Antibody Fv variants against a Paenibacillaceae OsmC family protein

A glycine in a loop just past the end of a helix was the most distinctive residue of this site on an OsmC family protein from Paenibacillaceae. Having no side chain, it left its backbone open to hydrogen bonds from the binder, an antibody Fv. Every gain, loss or tie described here, like every structure, was estimated by computation rather than measured.

Target sequence: MISVLWSNHSYTVNSDNTYEAPAGARQSPMDILCESLGMCIAVSLVRLMGDAGLDSNLLTVEVVPHKAHGGAPRVENMNVSVIFPGALSTEIKEKLLLQASRVCTIGNTLKRGSEITYEIKP

Starting Fv: VH: EVQLVQSGAEVKKPGASVKVSCKASGYTFTDWYIHWVRQAPGQGLEWIGGINPKYGRTVYRRKFQGRVTMTADTSTSTVYMELSSLRSEDTAVYYCARVTEGLELDVWGQGTLVTVSS VL: DVQVTQSPSSLSASVGDRVTITCRSSQSPKNEIISLLLSWYLHKPGKAPQLLIYEASKRASGVPDRFSGSGSGTDFTLTISSLQPEDFATYYCMQNSQYNGTFGQGTKVEIK

The two are predicted to dock like this:
């Protein structure tokens, strides 16, 4: 699980270390993928909330990946959970998250897939 | 029962300050924002600012920036609004109101008349 | 700063009339949440304001069903389907959040 916390005008990312980092790396590729999605959603929510005059301090985004059990190695789905600060109605929270998901480039890219091409450099 | 009870009417001279209290009861005081709104005679409702009582964070309408101070006392469940450098235009009924999770002002204080006159 | 403009400033109507009040916000429409931050209040002299509509279209508890709200983006409408004697008051729209708020200038509804 990757957790992204927005507090005091800064982002803090934490991992439960379910996926071990390869030798010489700070994070596993899985953690980097989840962090990218979590950060993209968190940044989008903080901007949307700020534009609407809502307090975003202590906003938390959690990302849990689920690997496919069959077929090619891949993440089959990713669960994004949001903890909103303060008291907001369920409808406002749902609309905020929907809008954030619509503007999140990383999330849109993961949902549609990207064409990947390879090139060997000299 | 959720209630906001305000302090009584005040008469002030120009240049003075006024501090209006708003005591909350019937809910968890620190979970909800409090806004202040006023109405001058013959005028509409005017938003002044708001406070998060949990952290004491405030936001004021630009027109009042520098003249208004809002504070919260969690031990008495009371919010205060102080308006300084009073002018005759500040004569109004001042209301506190609670901001709900739906972001509306559902519970209002009874109002406090502040009269500024020579 | 968000600005909110109501129309009309006043109107005269009879009991049973359909009344429509409009509210326009200067807030950018690119943030769809802003349409949920619009509420309507009724205010009578000597009384605290009373919430009628929240989240642009939802009636508050105890508000009669003759009151309805609609709109999105920057344009919003309060409708009273059949005006009653107790409905003569001043009506305000407000764009409100946790630490931001702006009232319209008000619409006074008077008996004809």
């Amino acid at each position: 699980m990757i957790s992204v916390l927005w507090s005091n005008h800064s982002y803090t990312v934490n991992s439960d270390n379910t996926y071990e980092a390869p030798a010489g790396a700070r994070q596993s590729p899985m953690d980097i993928l989840c962090e990218s999605l979590g950060m993209c959603i968190a940044v989008s929510l903080v901007r949307l909330m700020g534009d609407a005059g809502l307090d975003s301090n202590l906003l938390t985004v959690e990302v849990v990946p689920h690997k496919a059990h069959g077929g090619a190695p891949r993440v089959e789905n990713m669960n994004v959970s949001v903890i909103f600060p303060g008291a907001l109605s369920t409808e406002i929270k749902e609309k905020l998250l929907l809008q954030a998901s619509r503007v999140c480039t990383i999330g849109n890219t993961l949902k549609r897939g990207s064409e990947i091409t390879y090139e060997i450099k000299p | 029962e959720v209630q906001l009870v305000q302090s009584g009417a005040e008469v002030k001279k120009p240049g003075a300050s006024v501090k209006v209290s708003c005591k909350a009861s019937g809910y968890t005081f620190t979970d909800w924002y409090i806004h202040w709104v006023r109405q001058a005679p013959g005028q509409g409702l005017e938003w002044i600012g708001g406070i998060n009582p949990k952290y004491g964070r405030t936001v004021y309408r630009r027109k009042f920036q520098g003249r208004v101070t809002m504070t919260a006392d969690t031990s008495t469940s009371t919010v205060y609004m102080e308006l300084s450098s009073l002018r005759s235009e500040d004569t109004a009924v001042y209301y506190c109101a609670r901001v709900t999770e739906g972001l509306e002002l559902d519970v209002w204080g009874q109002g406090t008349l502040v009269t500024v006159s020579s | 700063d968000v600005q909110v403009t109501q129309s009309p400033s006043s109107l005269s109507a009879s009991v049973g009339d359909r009344v429509t009040i409009t509210c326009r916000s200067s807030q950018s429409p690119k943030n769809e949440i802003i349409s949920l931050l619009l509420s309507w209040y009724l205010h009578k002299p000597g009384k605290a304001p009373q919430l009628l509509i929240y989240e642009a279209s939802k009636r508050a508890s105890g508000v009669p069903d003759r009151f309805s709200g609609s709109g999105s983006g920057t344009d919003f409408t309060l409708t009273i389907s059949s005006l009653q004697p107790e409905d003569f008051a001043t009506y305000y729209c407000m764009q409100n959040s946790q630490y931001n708020g702006t009232f319209g200038q008000g619409t006074k509804v008077e008996i004809k």

Numbering is sequential along each chain, not by an antibody scheme. In the starting model, CDR-L3 lay along that glycine, target G53, and its neighbours L54 and D55. CDR-H3 met a second target loop at A87, L88 and S89, while CDR-L1 covered the helix bearing I92, K95, L96, Q99 and R102. Each step was made on the template, meaning the best design up to that point, and compared with it.

Step 1 was light-chain Y99K, in CDR-L3. The tyrosine had rested against target G53, L54 and D55, with a backbone-to-backbone hydrogen bond to G53. The variant outperformed the starting design in silico and became the template. Lysine kept the bond and the contacts with G53 and D55 but not L54, and heavy-chain L103 lost its contact with target L88. A positive charge near the acidic D55 may explain the gain, although no salt bridge appeared.

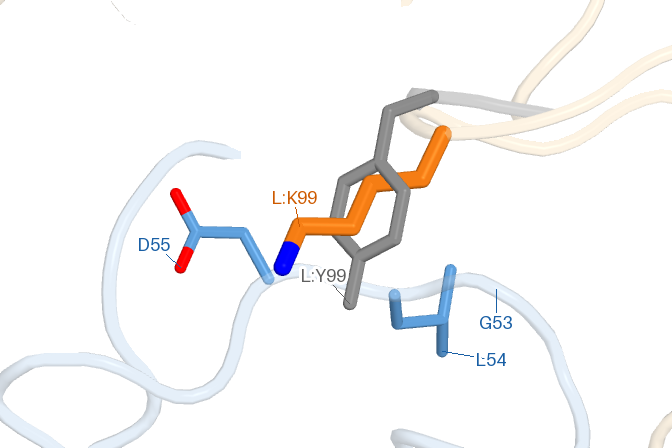
Light-chain Y99K, with the old side chain in gray, the new one in orange and target G53, L54 and D55 in blue. Throughout, dashed lines are the polar contacts of just the one model drawn; the text counts only contacts that most of the models share.

Step 2 combined heavy-chain L103W + light-chain E32D. The CDR-H3 leucine had touched target L54 and I92, while the CDR-L1 glutamate lay against Q99 and formed salt bridges with K95 and R102. In silico the pair underperformed by a wide margin, and no reliable binding position emerged. Tryptophan may have been too bulky, or aspartate too short to reach the charges, but their effects could not be separated.

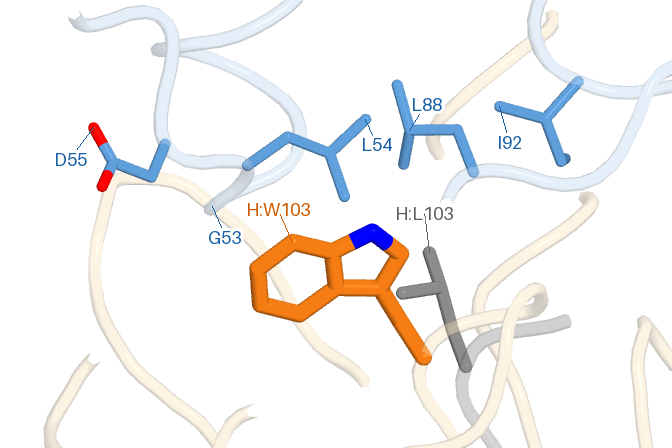
Heavy-chain L103W with target G53, L54, D55, L88 and I92.

Step 3, heavy-chain G102L, replaced a CDR-H3 glycine that only grazed target S89 and I92. It greatly underperformed the template, leaving the modelled placement uncertain. The loop probably lacked room for a side chain there, or needed a backbone shape that glycine adopts most easily.

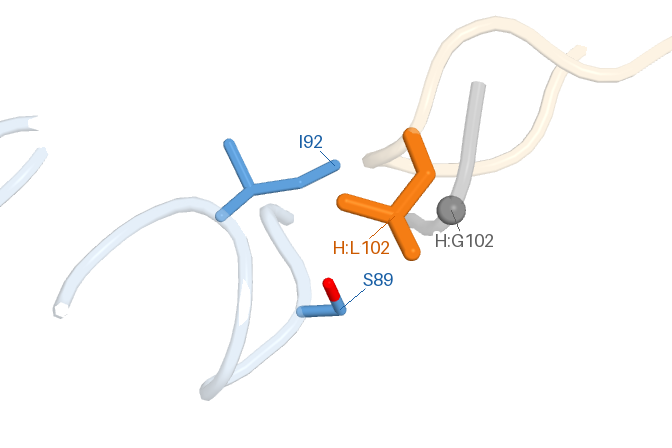
Heavy-chain G102L, overlaid on the template's pose, near target S89 and I92.

Step 4 made light-chain Q98E in CDR-L3, where glutamine had hydrogen-bonded to the backbone of target G53 and D55. The result was severe underperformance in silico, with no trustworthy contacts to examine. Glutamate has nearly the same shape, but its side chain cannot donate a hydrogen bond, and its charge may have been repelled by D55.

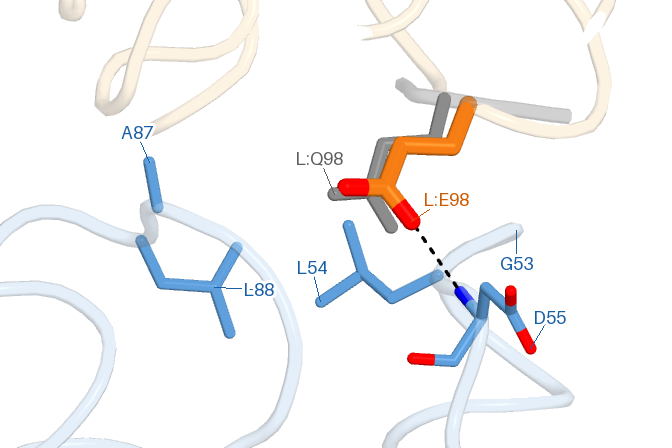
Light-chain Q98E with target G53, L54, D55, A87 and L88.

Step 5 was heavy-chain E101Y. This CDR-H3 glutamate had run along target A87, L88 and S89, its backbone bonded to that of S89. The variant underperformed heavily in silico and could not be placed with confidence. An aromatic ring may have crowded the close approach that the backbone bond required.

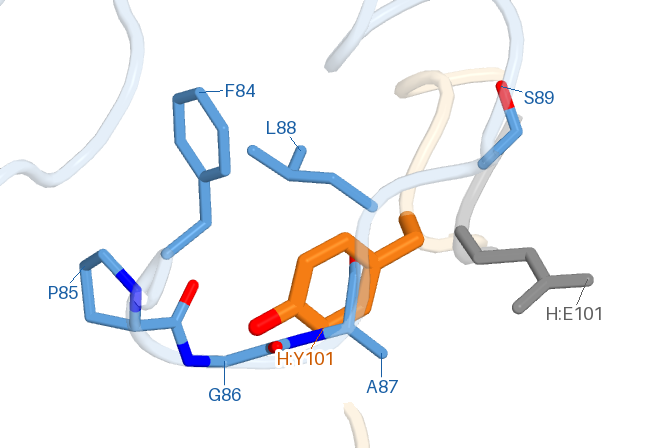
Heavy-chain E101Y, overlaid on the template's pose, along target F84 through S89.

Step 6 introduced light-chain S97F in CDR-L3. The serine had sat against target G53 and hydrogen-bonded to the backbone of A52 and G53. Phenylalanine fell far short of the template in silico, and the complex was poorly defined. So large a side chain was probably hard to fit this near the target's backbone.

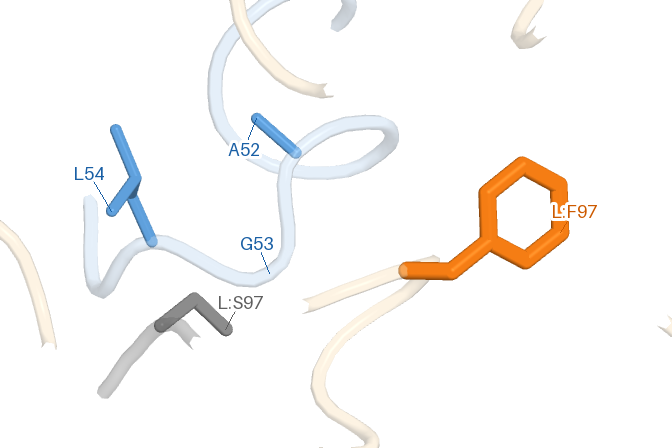
Light-chain S97F, overlaid on the template's pose, beside target A52, G53 and L54.

Step 7, heavy-chain E101W, returned to the glutamate lying along target A87, L88 and S89. It underperformed sharply in silico, with no dependable arrangement of the complex. Together with the tyrosine result, this suggested that large rings fitted poorly against that loop, though loss of the charge could also have mattered.

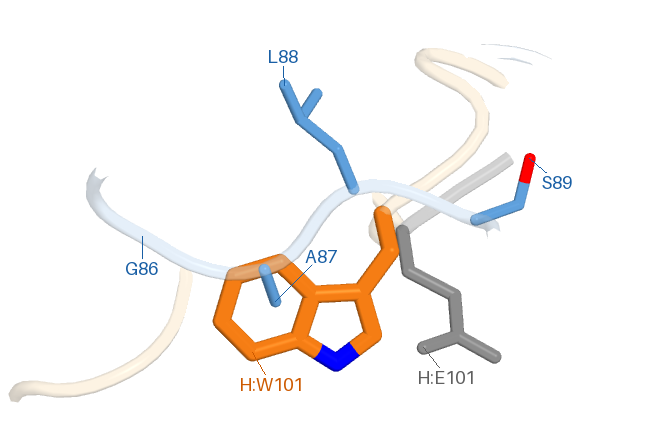
Heavy-chain E101W, overlaid on the template's pose, along target G86 through S89.

Step 8 was light-chain L36D, at a CDR-L1 leucine that leaned on target E91, I92 and K95. In silico it underperformed by a large amount, and its position on the target was unresolved. Aspartate probably gave up nonpolar contact with I92 while bringing a like charge toward E91.

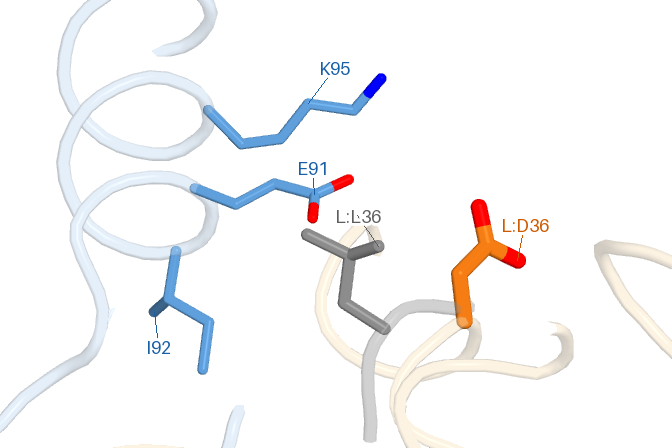
Light-chain L36D, overlaid on the template's pose, with target E91, I92 and K95.

Step 9, light-chain K99D, reversed the charge of the lysine that touched target G53 and D55. This substitution strongly underperformed in silico and yielded no credible complex. Repulsion from D55 was a plausible cause, in keeping with the earlier advantage of lysine over tyrosine.

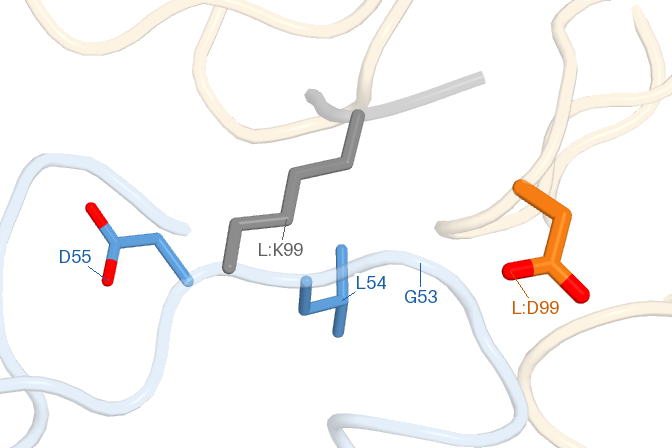
Light-chain K99D, overlaid on the template's pose, beside target G53, L54 and D55.

Step 10 joined light-chain Q98E + K99E. Both original residues had bonded to the backbone of target G53 and contacted D55. The double variant ranked far below the template in silico, its binding geometry in doubt. Two added acids near D55 were probably unfavourable, but Q98E had already underperformed alone, so the share of K99E was unknown.

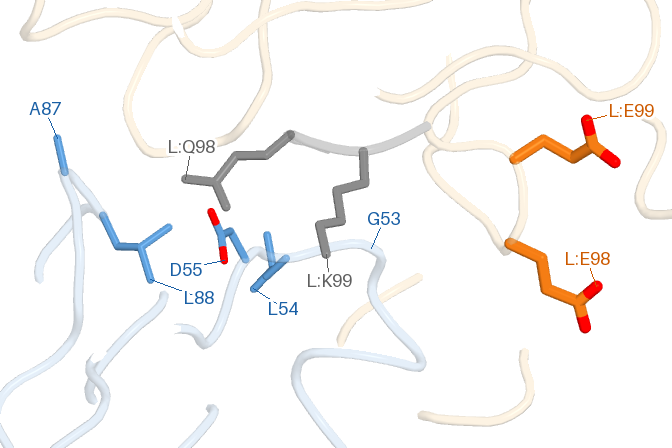
Light-chain Q98E + K99E, overlaid on the template's pose, with target G53, L54, D55, A87 and L88.

Step 11 paired light-chain N31L + K99N. The CDR-L1 asparagine had only brushed target L48, D51, A52 and Q99, and the lysine lay against G53 and D55. The pair underperformed severely in silico, and no firm placement was found. Losing the positive charge or the polar CDR-L1 side chain could have been responsible, and neither change was tested alone.

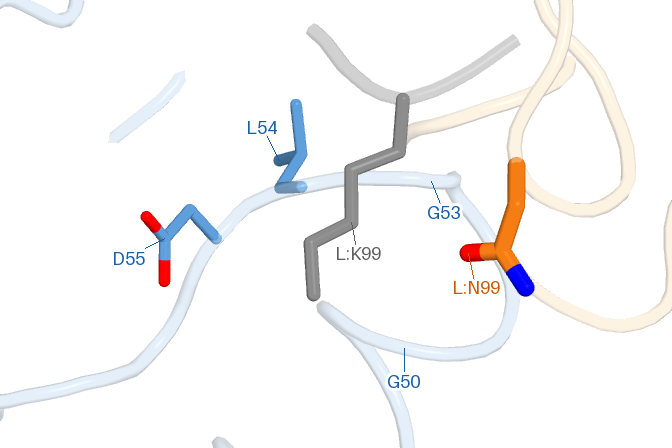
Light-chain K99N, overlaid on the template's pose, with target G50, G53, L54 and D55.

Step 12 made light-chain L36V + S97G, shortening the leucine on target E91, I92 and K95 and removing the serine side chain beside A52 and G53. The template far outperformed this variant in silico, and the new contacts were too uncertain to read. Valine may have failed to reach the helix, although this step alone could not distinguish the two substitutions.

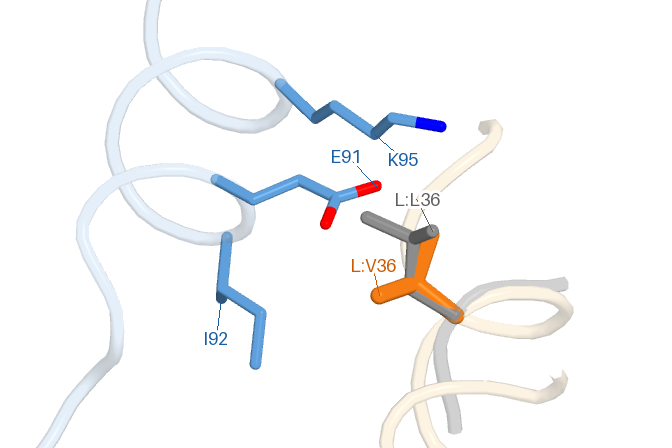
Light-chain L36V with target E91, I92 and K95.

Step 13 was heavy-chain Y33R, in CDR-H1, where tyrosine had hydrogen-bonded to target D55. Arginine underperformed greatly in silico, without a well-defined complex. A positive charge near D55 was evidently not enough, perhaps because the rigid ring positioned a hydrogen bond that the flexible arginine could not reproduce.

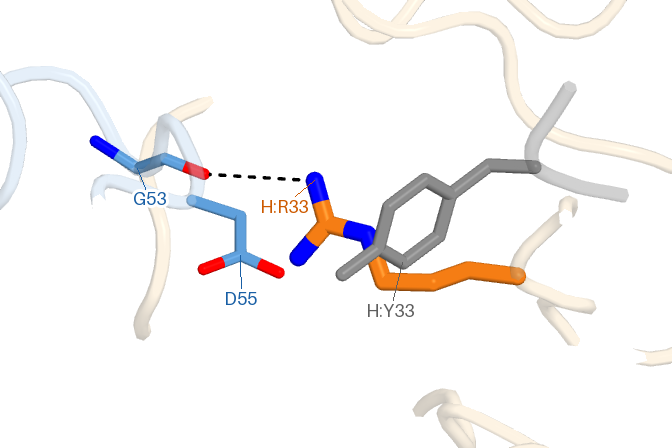
Heavy-chain Y33R with target G53 and D55.

Step 14, heavy-chain T100G, changed a CDR-H3 threonine in faint contact with target A87. The variant outperformed the template in silico and replaced it. Glycine also scarcely reached A87, but heavy-chain N52 gained a hydrogen bond to target D55 and light-chain Q98 settled against L54, while light-chain S97 lost its bond to A52. The benefit was probably indirect, with removal of a beta-branched side chain letting the loops adjust.

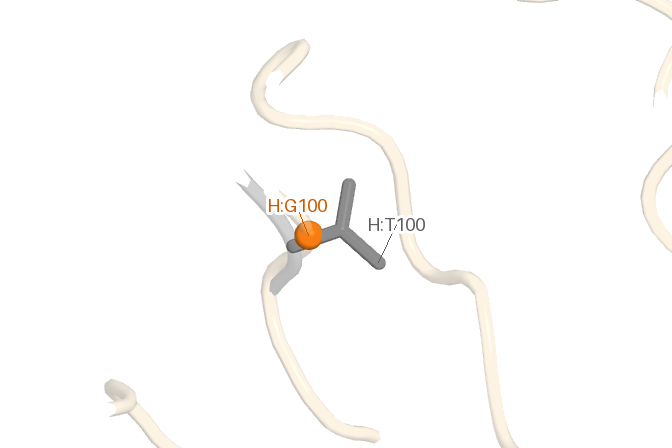
Heavy-chain T100G, with no target residue near enough to be drawn.

Step 15 combined heavy-chain G100R + light-chain S97G. The glycine had skimmed target A87, and the serine had touched G53 and bonded to its backbone. In silico this pair outperformed the template, and both substitutions were kept. Arginine made no consistent target contact, the new glycine lightly met A52, G53 and L54, and heavy-chain N52 lost its bond to D55. These contacts did not explain the gain, and neither substitution could be credited alone. The result did point toward L36V as the problem in step 12, though the backgrounds differed.

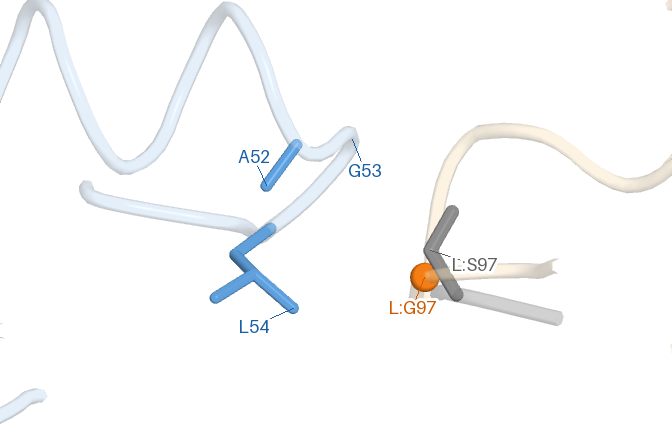
Light-chain S97G with target A52, G53 and L54.

The best design overall carried heavy-chain T100R + light-chain S97G + light-chain Y99K relative to the start. It far outperformed the starting Fv in silico, and its interface was predicted with moderate confidence.

Final Fv: VH: EVQLVQSGAEVKKPGASVKVSCKASGYTFTDWYIHWVRQAPGQGLEWIGGINPKYGRTVYRRKFQGRVTMTADTSTSTVYMELSSLRSEDTAVYYCARVREGLELDVWGQGTLVTVSS VL: DVQVTQSPSSLSASVGDRVTITCRSSQSPKNEIISLLLSWYLHKPGKAPQLLIYEASKRASGVPDRFSGSGSGTDFTLTISSLQPEDFATYYCMQNGQKNGTFGQGTKVEIK

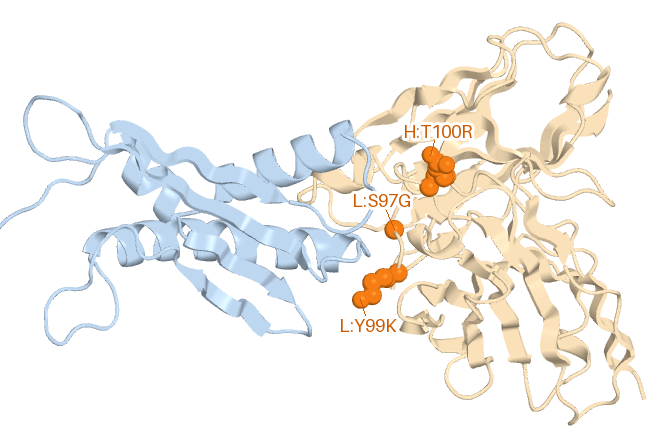
The whole final complex, with the target in pale blue, the binder in pale orange and side chains that differ from the start as orange spheres.

At the target's G53 to D55 loop, the predictions favored backbone hydrogen bonds from light-chain Q98 and K99, with a neutral amide at the first position and a positive side chain at the second, plus heavy-chain Y33 bonded to D55. Light-chain position 97 suited a small residue, serine or glycine. At the target's A87 to S89 loop they favored heavy-chain E101 paired with the S89 backbone and glycine beside it at 102, while heavy-chain position 100 accepted glycine or arginine with little target contact.

The modelled interface also rested on heavy-chain L103 against target L54, nonpolar light-chain I33 and L36 over target I92 and K95, and salt bridges from light-chain E32 and K58 to target R102 and E91, though I33 and K58 were never varied. The predictions disfavored acids at light-chain 36, 98 and 99, bulky replacements at light-chain 97 and heavy-chain 101 and 102, and arginine in place of heavy-chain Y33.